# Refining a minibinder against a streptococcal nucleotidyl transferase domain protein

The target is a polymerase nucleotidyl transferase domain-containing protein from Streptococcus.

Target sequence: MTLAKLHFNDQGNLNGGILTNISLAQIQSTLVDNFPNSTTRTRNFQALSTFLKNLDSNIITRIWLDGSFCTQKENPKDIDVLLFFKHSPDIEKYLKDIKEKASTCLDIYQIGDKDHIEKTRPIYSHMAHNETYWMGQFGFDRNRNHKGIIELKTENLK

Starting binder: MIYVDKVFSAKSLELAKKIVEKAKELVKESPGKISLDSVRIEYDSSSGDFKVKLRIKPASEKYKPKAQSALFQVGMFNLDEYEKEQEKNQ

This is the structural model for those sequences.
């Protein structure tokens, strides 16, 4: 169910902190269809949609989207994508494989999902610190204005 | 003047060298965007650890997150290797 609404604030950023329960249809409507003269947004969204639908939801649990695609910029060059993964021995191979197949307009980062690791493990704190870093990196623009982050749960992408 | 650095602790020189090799591998994944500016391995007698000092230079402010991401991945690698060594000692 998607009750959250995507809208832009006075700085041209998405309003709100971490925006949950957002669908690909809402992303297409707000970030692509609202920019009919854009020369990049349709291509970026097609690449994103293909990439996300091919993700294994047992491995990649959630995704954050950010960058100028998530602003009122007419022709964003790319989309910043942060992947949250379940930590496992084979994760590096999987991540390398999906990144090599991805369109170059996707600027892909990854961190371990702290919500899928025991809190008593030392790696939990590392994952939590990584998430806090990306929250700060994605959640504000260069002038320290708030910028909304779109969070997608991979299991809800169909 | 733009760089991102981190000190990692390793219980053995072998692990310290693996950390360095991992950092080199990760930097090569983003050619022209980040580079490995300096690497130092120093034994710290007070902790009994080898300290691996890594500095990654992004080509510009735009690429600072890529440099930080590489260091996060080195940190993950270090923690994984530490766990593997603990399992061998059981």
């Amino acid at each position: 169910m998607t009750l959250a609404k995507l809208h832009f604030n006075d700085q041209g950023n998405l309003n709100g902190g971490i925006l949950t329960n957002i669908s690909l249809a809402q992303i297409q409507s707000t970030l692509v269809d609202n920019f009919p003269n854009s020369t990049t947004r349709t291509r970026n969204f097609q690449a994103l949609s293909t990439f996300l639908k091919n993700l294994d939801s047992n491995i990649i649990t959630r995704i954050w989207l950010d960058g100028s695609f998530c602003t009122q910029k007419e022709n964003p060059k790319d989309i910043d994508v942060l992947l949250f993964f379940k930590h496992s021995p084979d994760i590096e191979k999987y991540l390398k494989d999906i990144k090599e197949k991805a369109s170059t307009c996707l600027d892909i980062y990854q961190i371990g999902d702290k919500d899928h690791i025991e809190k008593t493990r030392p790696i939990y704190s590392h994952m939590a610190h990584n998430e806090t870093y990306w929250m700060g990196q994605f959640g504000f623009d260069r002038n320290r204005n708030h910028k909304g982050i779109i969070e997608l749960k991979t299991e809800n992408l169909k | 003047m733009i760089y991102v650095d981190k000190v990692f602790s390793a219980k053995s020189l072998e692990l310290a060298k693996k950390i360095v090799e991992k950092a080199k591998e990760l930097v090569k994944e983003s050619p022209g965007k980040i580079s490995l500016d300096s690497v130092r391995i120093e034994y710290d007698s007070s902790s009994g650890d080898f300290k691996v000092k890594l500095r990654i230079k992004p080509a510009s402010e735009k690429y600072k997150p890529k440099a930080q991401s590489a260091l996060f991945q080195v940190g993950m690698f270090n923690l994984d290797e530490y766990e593997k060594e603990q399992e061998k000692n059981q």

All structures here are predicted, and every binding outcome is computed from them rather than measured.

## The middle and far end of the second helix

The first candidate makes two substitutions in the binder's second helix, F to L at position 72 and D to E at position 80. F72 lies against the target's H129, N130 and Y133 and has a backbone hydrogen bond with H126, while D80 hydrogen-bonds to the target's H87. Predicted affinity falls sharply, so the starting design remains the incumbent. L72 loses H129, and although E80 keeps its hydrogen bond, the binder's M76 no longer touches H87. These modest changes do not fully explain the drop.

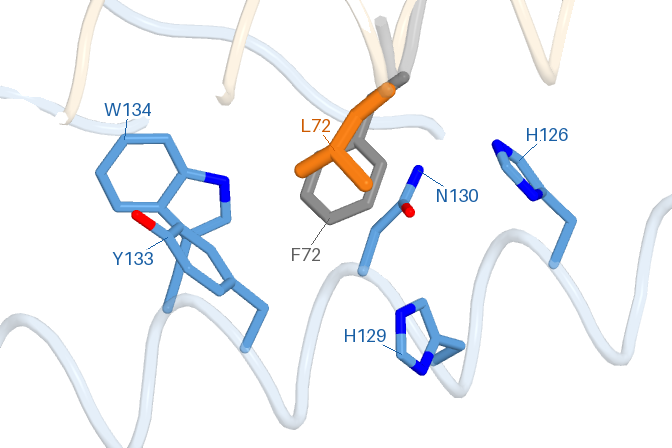
F to L at position 72 near target H126, H129, N130 and Y133, with the old side chain gray, the new one orange and target residues blue. Throughout, dashed lines are the polar contacts of just the one model drawn; a bond that most other predictions lack is treated as absent in the text.

Next come F to Q at position 72 and D to L at position 80, replacing the same ring and the same partner of target H87. This candidate ranks higher and becomes the incumbent. Q72 gives up the target's H129 and Y133 but reaches W134, both touching it and hydrogen-bonding to it. L80 rests against the target's H87 and I123. An amide suits a partly polar site and leucine suits a nonpolar neighbor like I123, so either could be responsible.

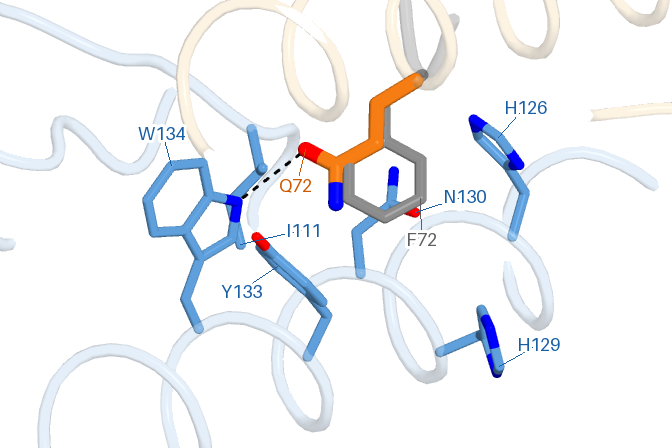
F to Q at position 72, with target H126, N130, Y133 and W134.

Farther along, a candidate combines Y to I at position 82 with E to Y at position 83. Both old residues touch the target's P122, and E83 forms a salt bridge with its R121. By the model, the result is much less likely to bind. I82 makes no lasting contact, and Y83 only grazes R121. Losing the charge pair along with the cover over P122 probably loosens this end of the helix.

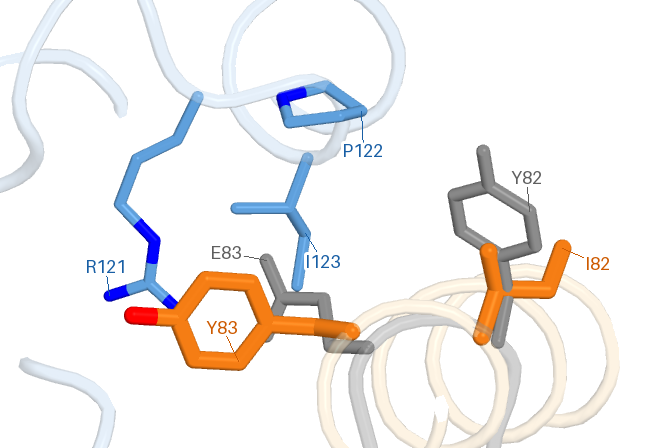
E to Y at position 83 and Y to I at position 82, beside target R121, P122 and I123.

The binder's L79 lies across target P122, I123 and H126, and L80 against H87 and I123. With L to S at position 79 and L to E at position 80, predicted affinity is far lower. S79 retains only I123, while E80 hydrogen-bonds to H87 but leaves I123. The hydrogen bond seems poor compensation for the lost nonpolar contact.

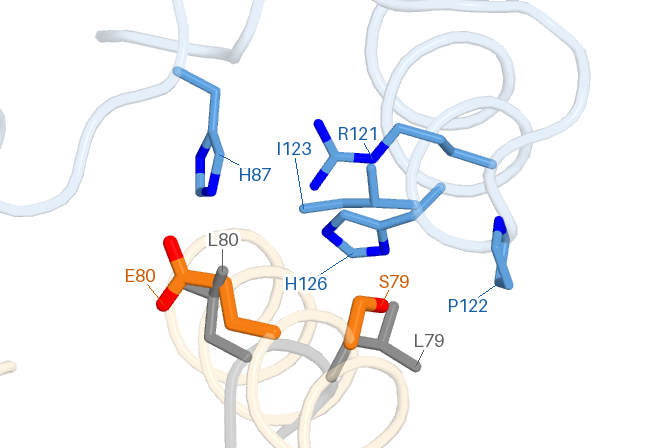
L to S at position 79 and L to E at position 80, with target H87, P122, I123 and H126.

Q to D at position 72 and E to W at position 83 replace the side chains that hydrogen-bond to target W134 and pair with target R121. The candidate ranks far lower. No reliable bound arrangement emerges, so there are no new contacts to read. A shorter, charged residue at 72 and a lost acid at 83 are both plausible causes.

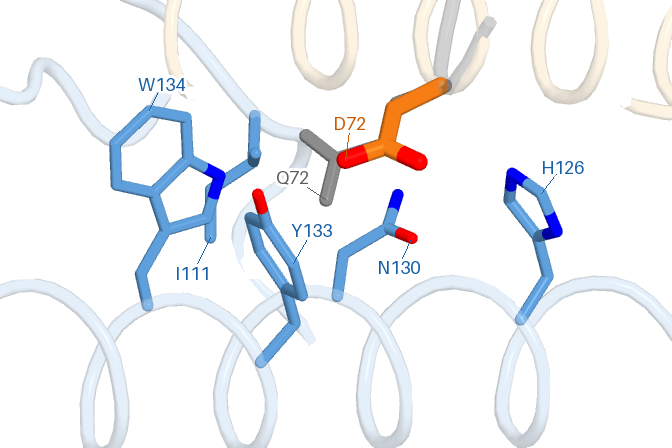
Q to D at position 72, with target H126, N130 and W134.

## Along the target's aromatic residues and histidines

Near the start of the helix, the substitutions are P to M at position 65 and K to I at position 66. P65 sits against the target's Y109, W134 and Q137, and K66 against Y109. Predicted affinity is essentially unchanged, and the incumbent stays. M65 keeps proline's partners, whereas I66 hardly reaches Y109. This aromatic patch appears to accept another nonpolar residue at 65.

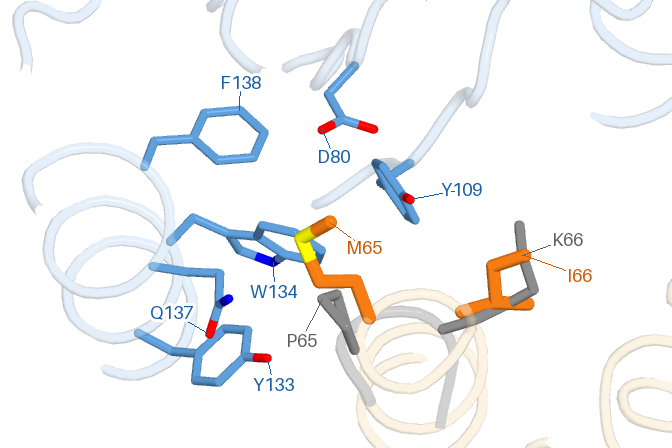
P to M at position 65 and K to I at position 66, near target Y109, W134 and Q137.

The next candidate carries Q to H at position 72 and Q to I at position 73. Q72 engages the target's H126, N130 and W134, and Q73 hydrogen-bonds to its Q110. The pair ranks lower. H72 preserves the hydrogen bonds and adds target I111 and Y133, but I73 trades the Q110 bond for contact with F85, and the binder's M76 stops resting on H126 and M127. Those losses may outweigh what histidine adds.

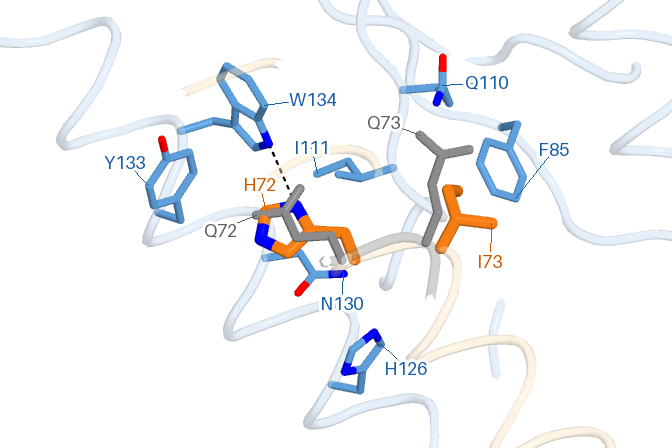
Q to H at position 72 and Q to I at position 73, with target F85, Q110, I111 and W134.

I to V at position 19, in the first helix, accompanies M to Y at position 76. I19 has no persistent target contact, while M76 nestles among the target's I123, H126 and M127. The ranking holds about level, and neither substitution is kept. V19 also stays clear of the target. Y76 reaches target F85 and I91 and hydrogen-bonds to H87, but no longer rests on H126, and the binder's L79 loses P122. There seems to be room for a ring, with gains and losses balancing.

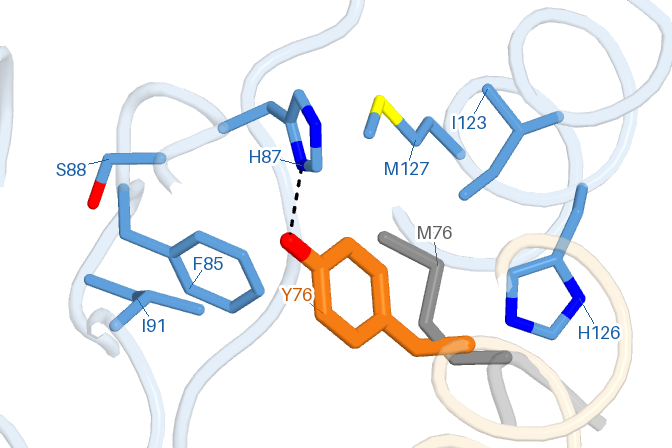
M to Y at position 76, among target F85, H87, I91, I123 and M127.

Another candidate has Q to Y at position 68, where glutamine touches target Y133, and L to F at position 80, where leucine touches target H87 and I123. Predicted affinity falls. Both rings keep the old partners and find no new ones, while the binder's L79 loses P122 and its K62 loses a salt bridge to target D78. The previous candidate shed those same contacts at no net cost, so the explanation is incomplete.

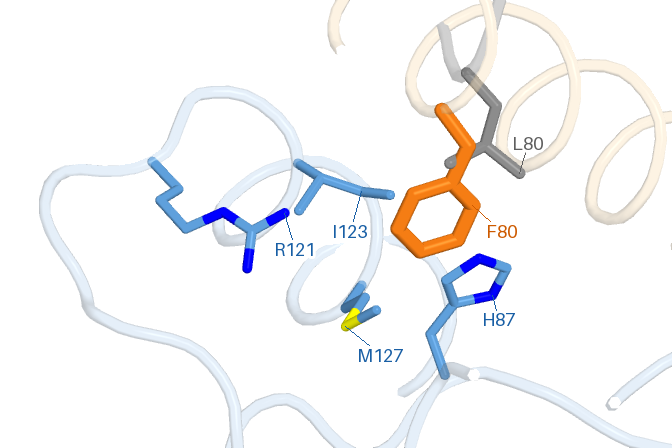
L to F at position 80, beside target H87 and I123.

P to A at position 65 and Q to I at position 72 change both residues that lie firmly against target W134, proline also touching Y109 and Q137, and glutamine N130. The model makes this candidate much less likely to bind. A65 no longer reaches Q137, and I72 loses W134 altogether. Isoleucine's side chain cannot hydrogen-bond, which may matter here, though the smaller residue at 65 could share the blame.

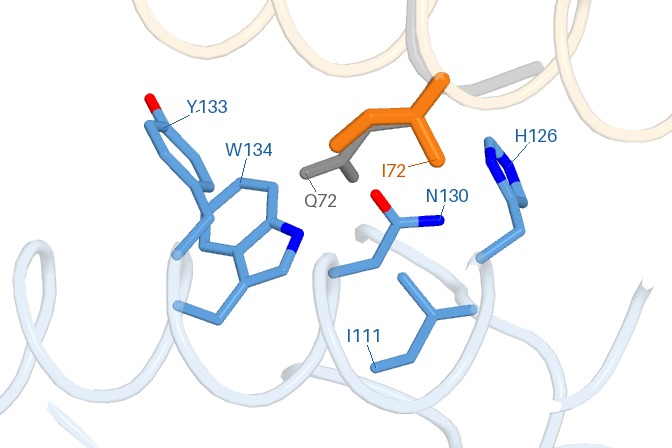
Q to I at position 72, with target H126, N130 and W134.

Then come G to H at position 75 and L to Q at position 79. G75 scarcely meets the target's H126, while L79 covers P122, I123 and H126. Predicted affinity hardly moves, and the incumbent stands. The binder shifts, with H75 lying against H126 and hydrogen-bonding to it, and Q79 keeping only I123. The binder's L80 gains target E92 and its E83 bonds to H87, so new contacts may offset the lost ones.

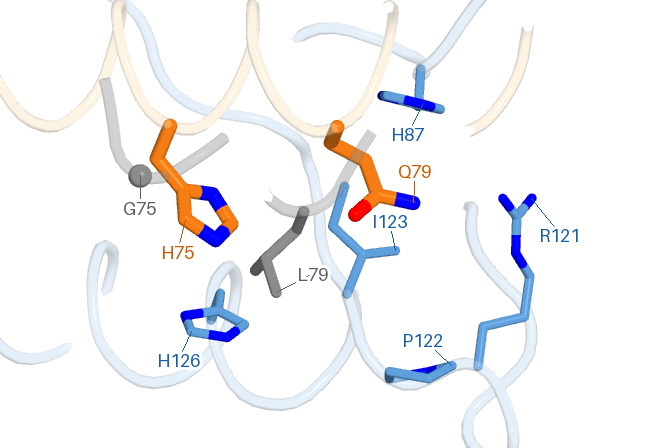
L to Q at position 79 and G to H at position 75, near target P122, I123 and H126.

With M to S at position 76 and E to L at position 83, the side chains in play are those against target I123, H126 and M127 and opposite target R121. This candidate ranks far below the incumbent. The model cannot place it with confidence. Serine would presumably leave methionine's space unfilled, and leucine cannot pair with arginine, but the two effects cannot be separated.

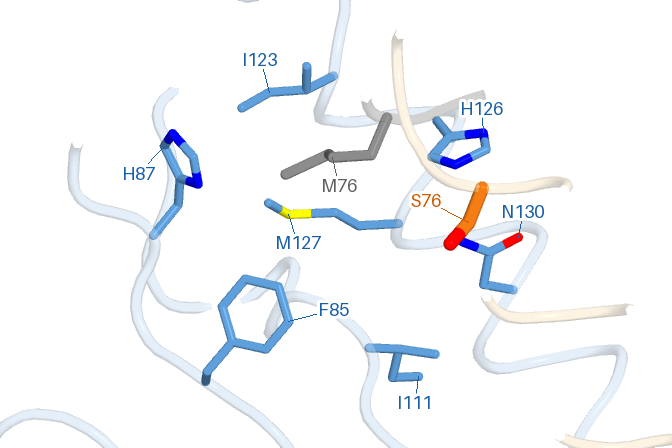
M to S at position 76, laid onto the incumbent's pose, with target I123, H126 and M127.

S to L at position 69 comes with Q to L at position 72. S69 only brushes the target's Y109 and W134, and Q72 contacts H126, N130 and W134. Predicted affinity falls steeply. L69 meets Y109, Y133 and W134, but the binder moves, L72 keeps only Y133, and the binder's P65 comes off Y109 and W134. The added bulk may displace the helix just as it loses the hold that glutamine provided.

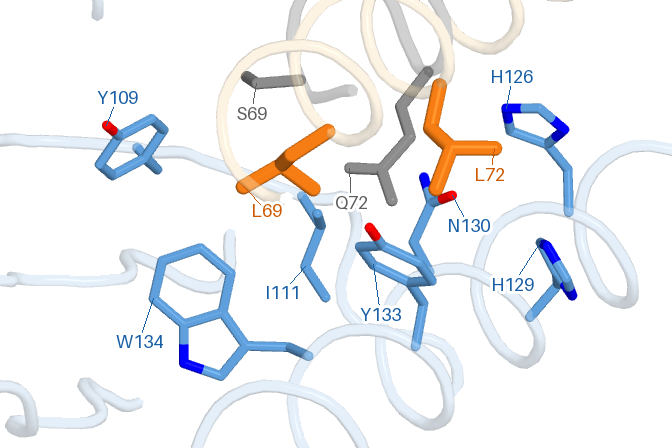
Q to L at position 72 and S to L at position 69, near target Y109, Y133 and W134.

## The edges of the interface

At opposite ends of the helix, P to R at position 65 replaces the residue against target Y109, W134 and Q137, and E to I at position 83 replaces the partner of target R121. Predicted affinity is much lower. R65 looks well accommodated, keeping Y109 and W134, hydrogen-bonding to Q137 and forming a salt bridge with the target's D80. I83, however, makes only glancing contact with R121. Every candidate lacking E83 has dropped steeply, which makes that loss the stronger suspect.

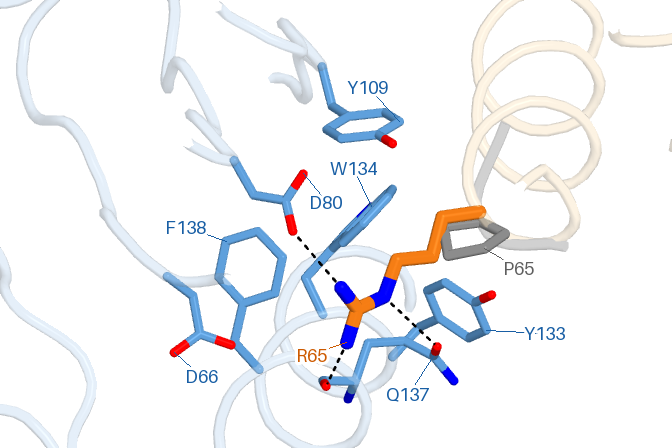
P to R at position 65, with target D80, Y109, W134 and Q137.

In the loop before this helix, K62 pairs with target D78. The candidate makes K to Q at position 62, together with L to A at position 79, the leucine over target P122, I123 and H126. It ranks lower. Q62 finds no stable partner, A79 touches only H126, and the backbone hydrogen bonds linking binder positions 72 and 76 with H126 disappear. Since candidates that held level also lost the D78 pairing, the shortened side chain at 79 is the likelier cause.

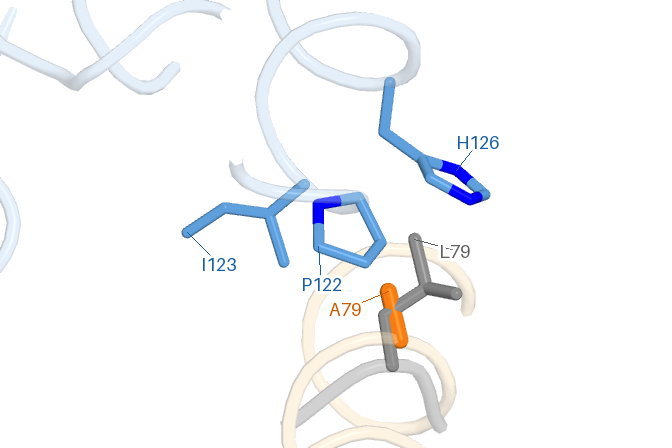
L to A at position 79, beside target P122, I123 and H126.

K to M at position 22 changes a first-helix residue that forms a salt bridge with target E92, and L to Y at position 79 revisits that same leucine. By the model, binding becomes less likely. M22 is nearly out of contact with E92. Y79 keeps leucine's partners, but the binder's M76 no longer rests on H126. The lost charge pair or crowding by the ring could account for the decline.

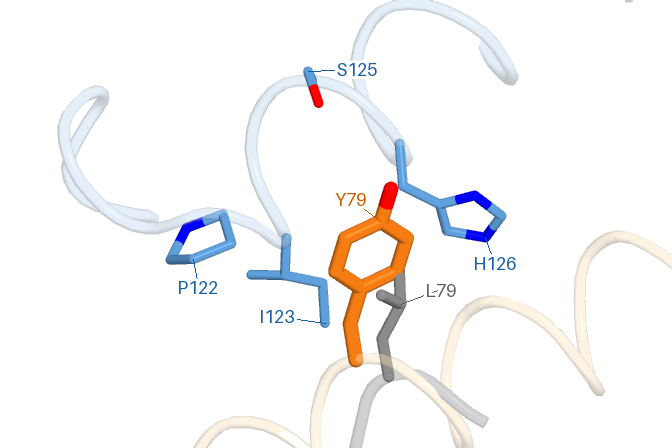
L to Y at position 79, with target P122, I123 and H126.

K to I at position 64 and K to R at position 66 alter two lysines early in the second helix. K64 has no consistent target contact, and K66 leans on target Y109. Predicted affinity rises, and this candidate becomes the incumbent. I64 just skims the target's Y133. R66 keeps Y109, forms a salt bridge with target D107 and hydrogen-bonds to the backbone of I108. Arginine's broad charged group can serve an acid and a backbone carbonyl together, making it the probable contributor, although it was not tried alone.

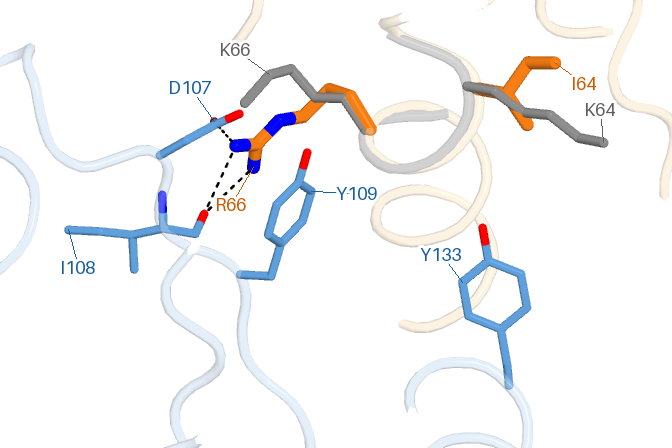
K to R at position 66 and K to I at position 64, with target D107, I108, Y109 and Y133.

## What the target asks of a binder

The best design is this last candidate, which ranks higher than the start and has a confidently predicted interface. It carries K to I at position 64, K to R at position 66, F to Q at position 72 and D to L at position 80.

Final binder: MIYVDKVFSAKSLELAKKIVEKAKELVKESPGKISLDSVRIEYDSSSGDFKVKLRIKPASEKYIPRAQSALQQVGMFNLLEYEKEQEKNQ

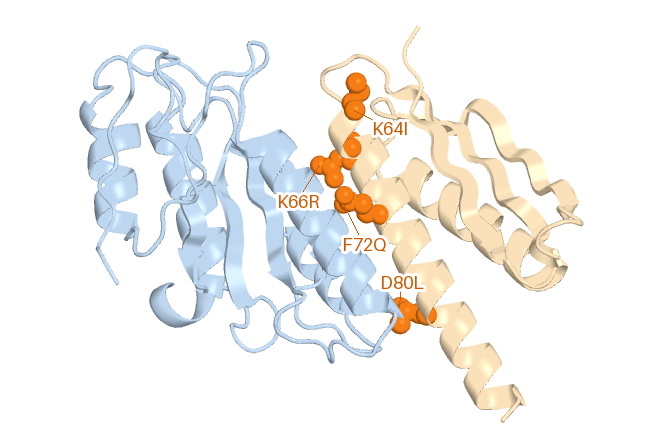
The final complex, with the target pale blue, the binder pale orange and side chains that differ from the start as orange spheres.

Because substitutions came in pairs, individual preferences remain inferences. The predictions favor a helix with complementary charges at both ends: arginine at binder position 66 for target D107, and glutamate at 83 for target R121. The binder's K22 and E61 add outlying salt bridges with target E92 and R142.

Between the ends, they favor proline or methionine at 65 against the target's Y109 and W134, a small residue at 69, and glutamines at 72 and 73 to hydrogen-bond with target W134 and Q110. Around target I123, they favor methionine or tyrosine at 76 and leucines at 79 and 80.

The changes to avoid, by these predictions, are replacing E83 with an uncharged residue, putting leucine, isoleucine or aspartate at 72, shrinking 76 or 79 to a very small side chain, and placing glutamate at 80.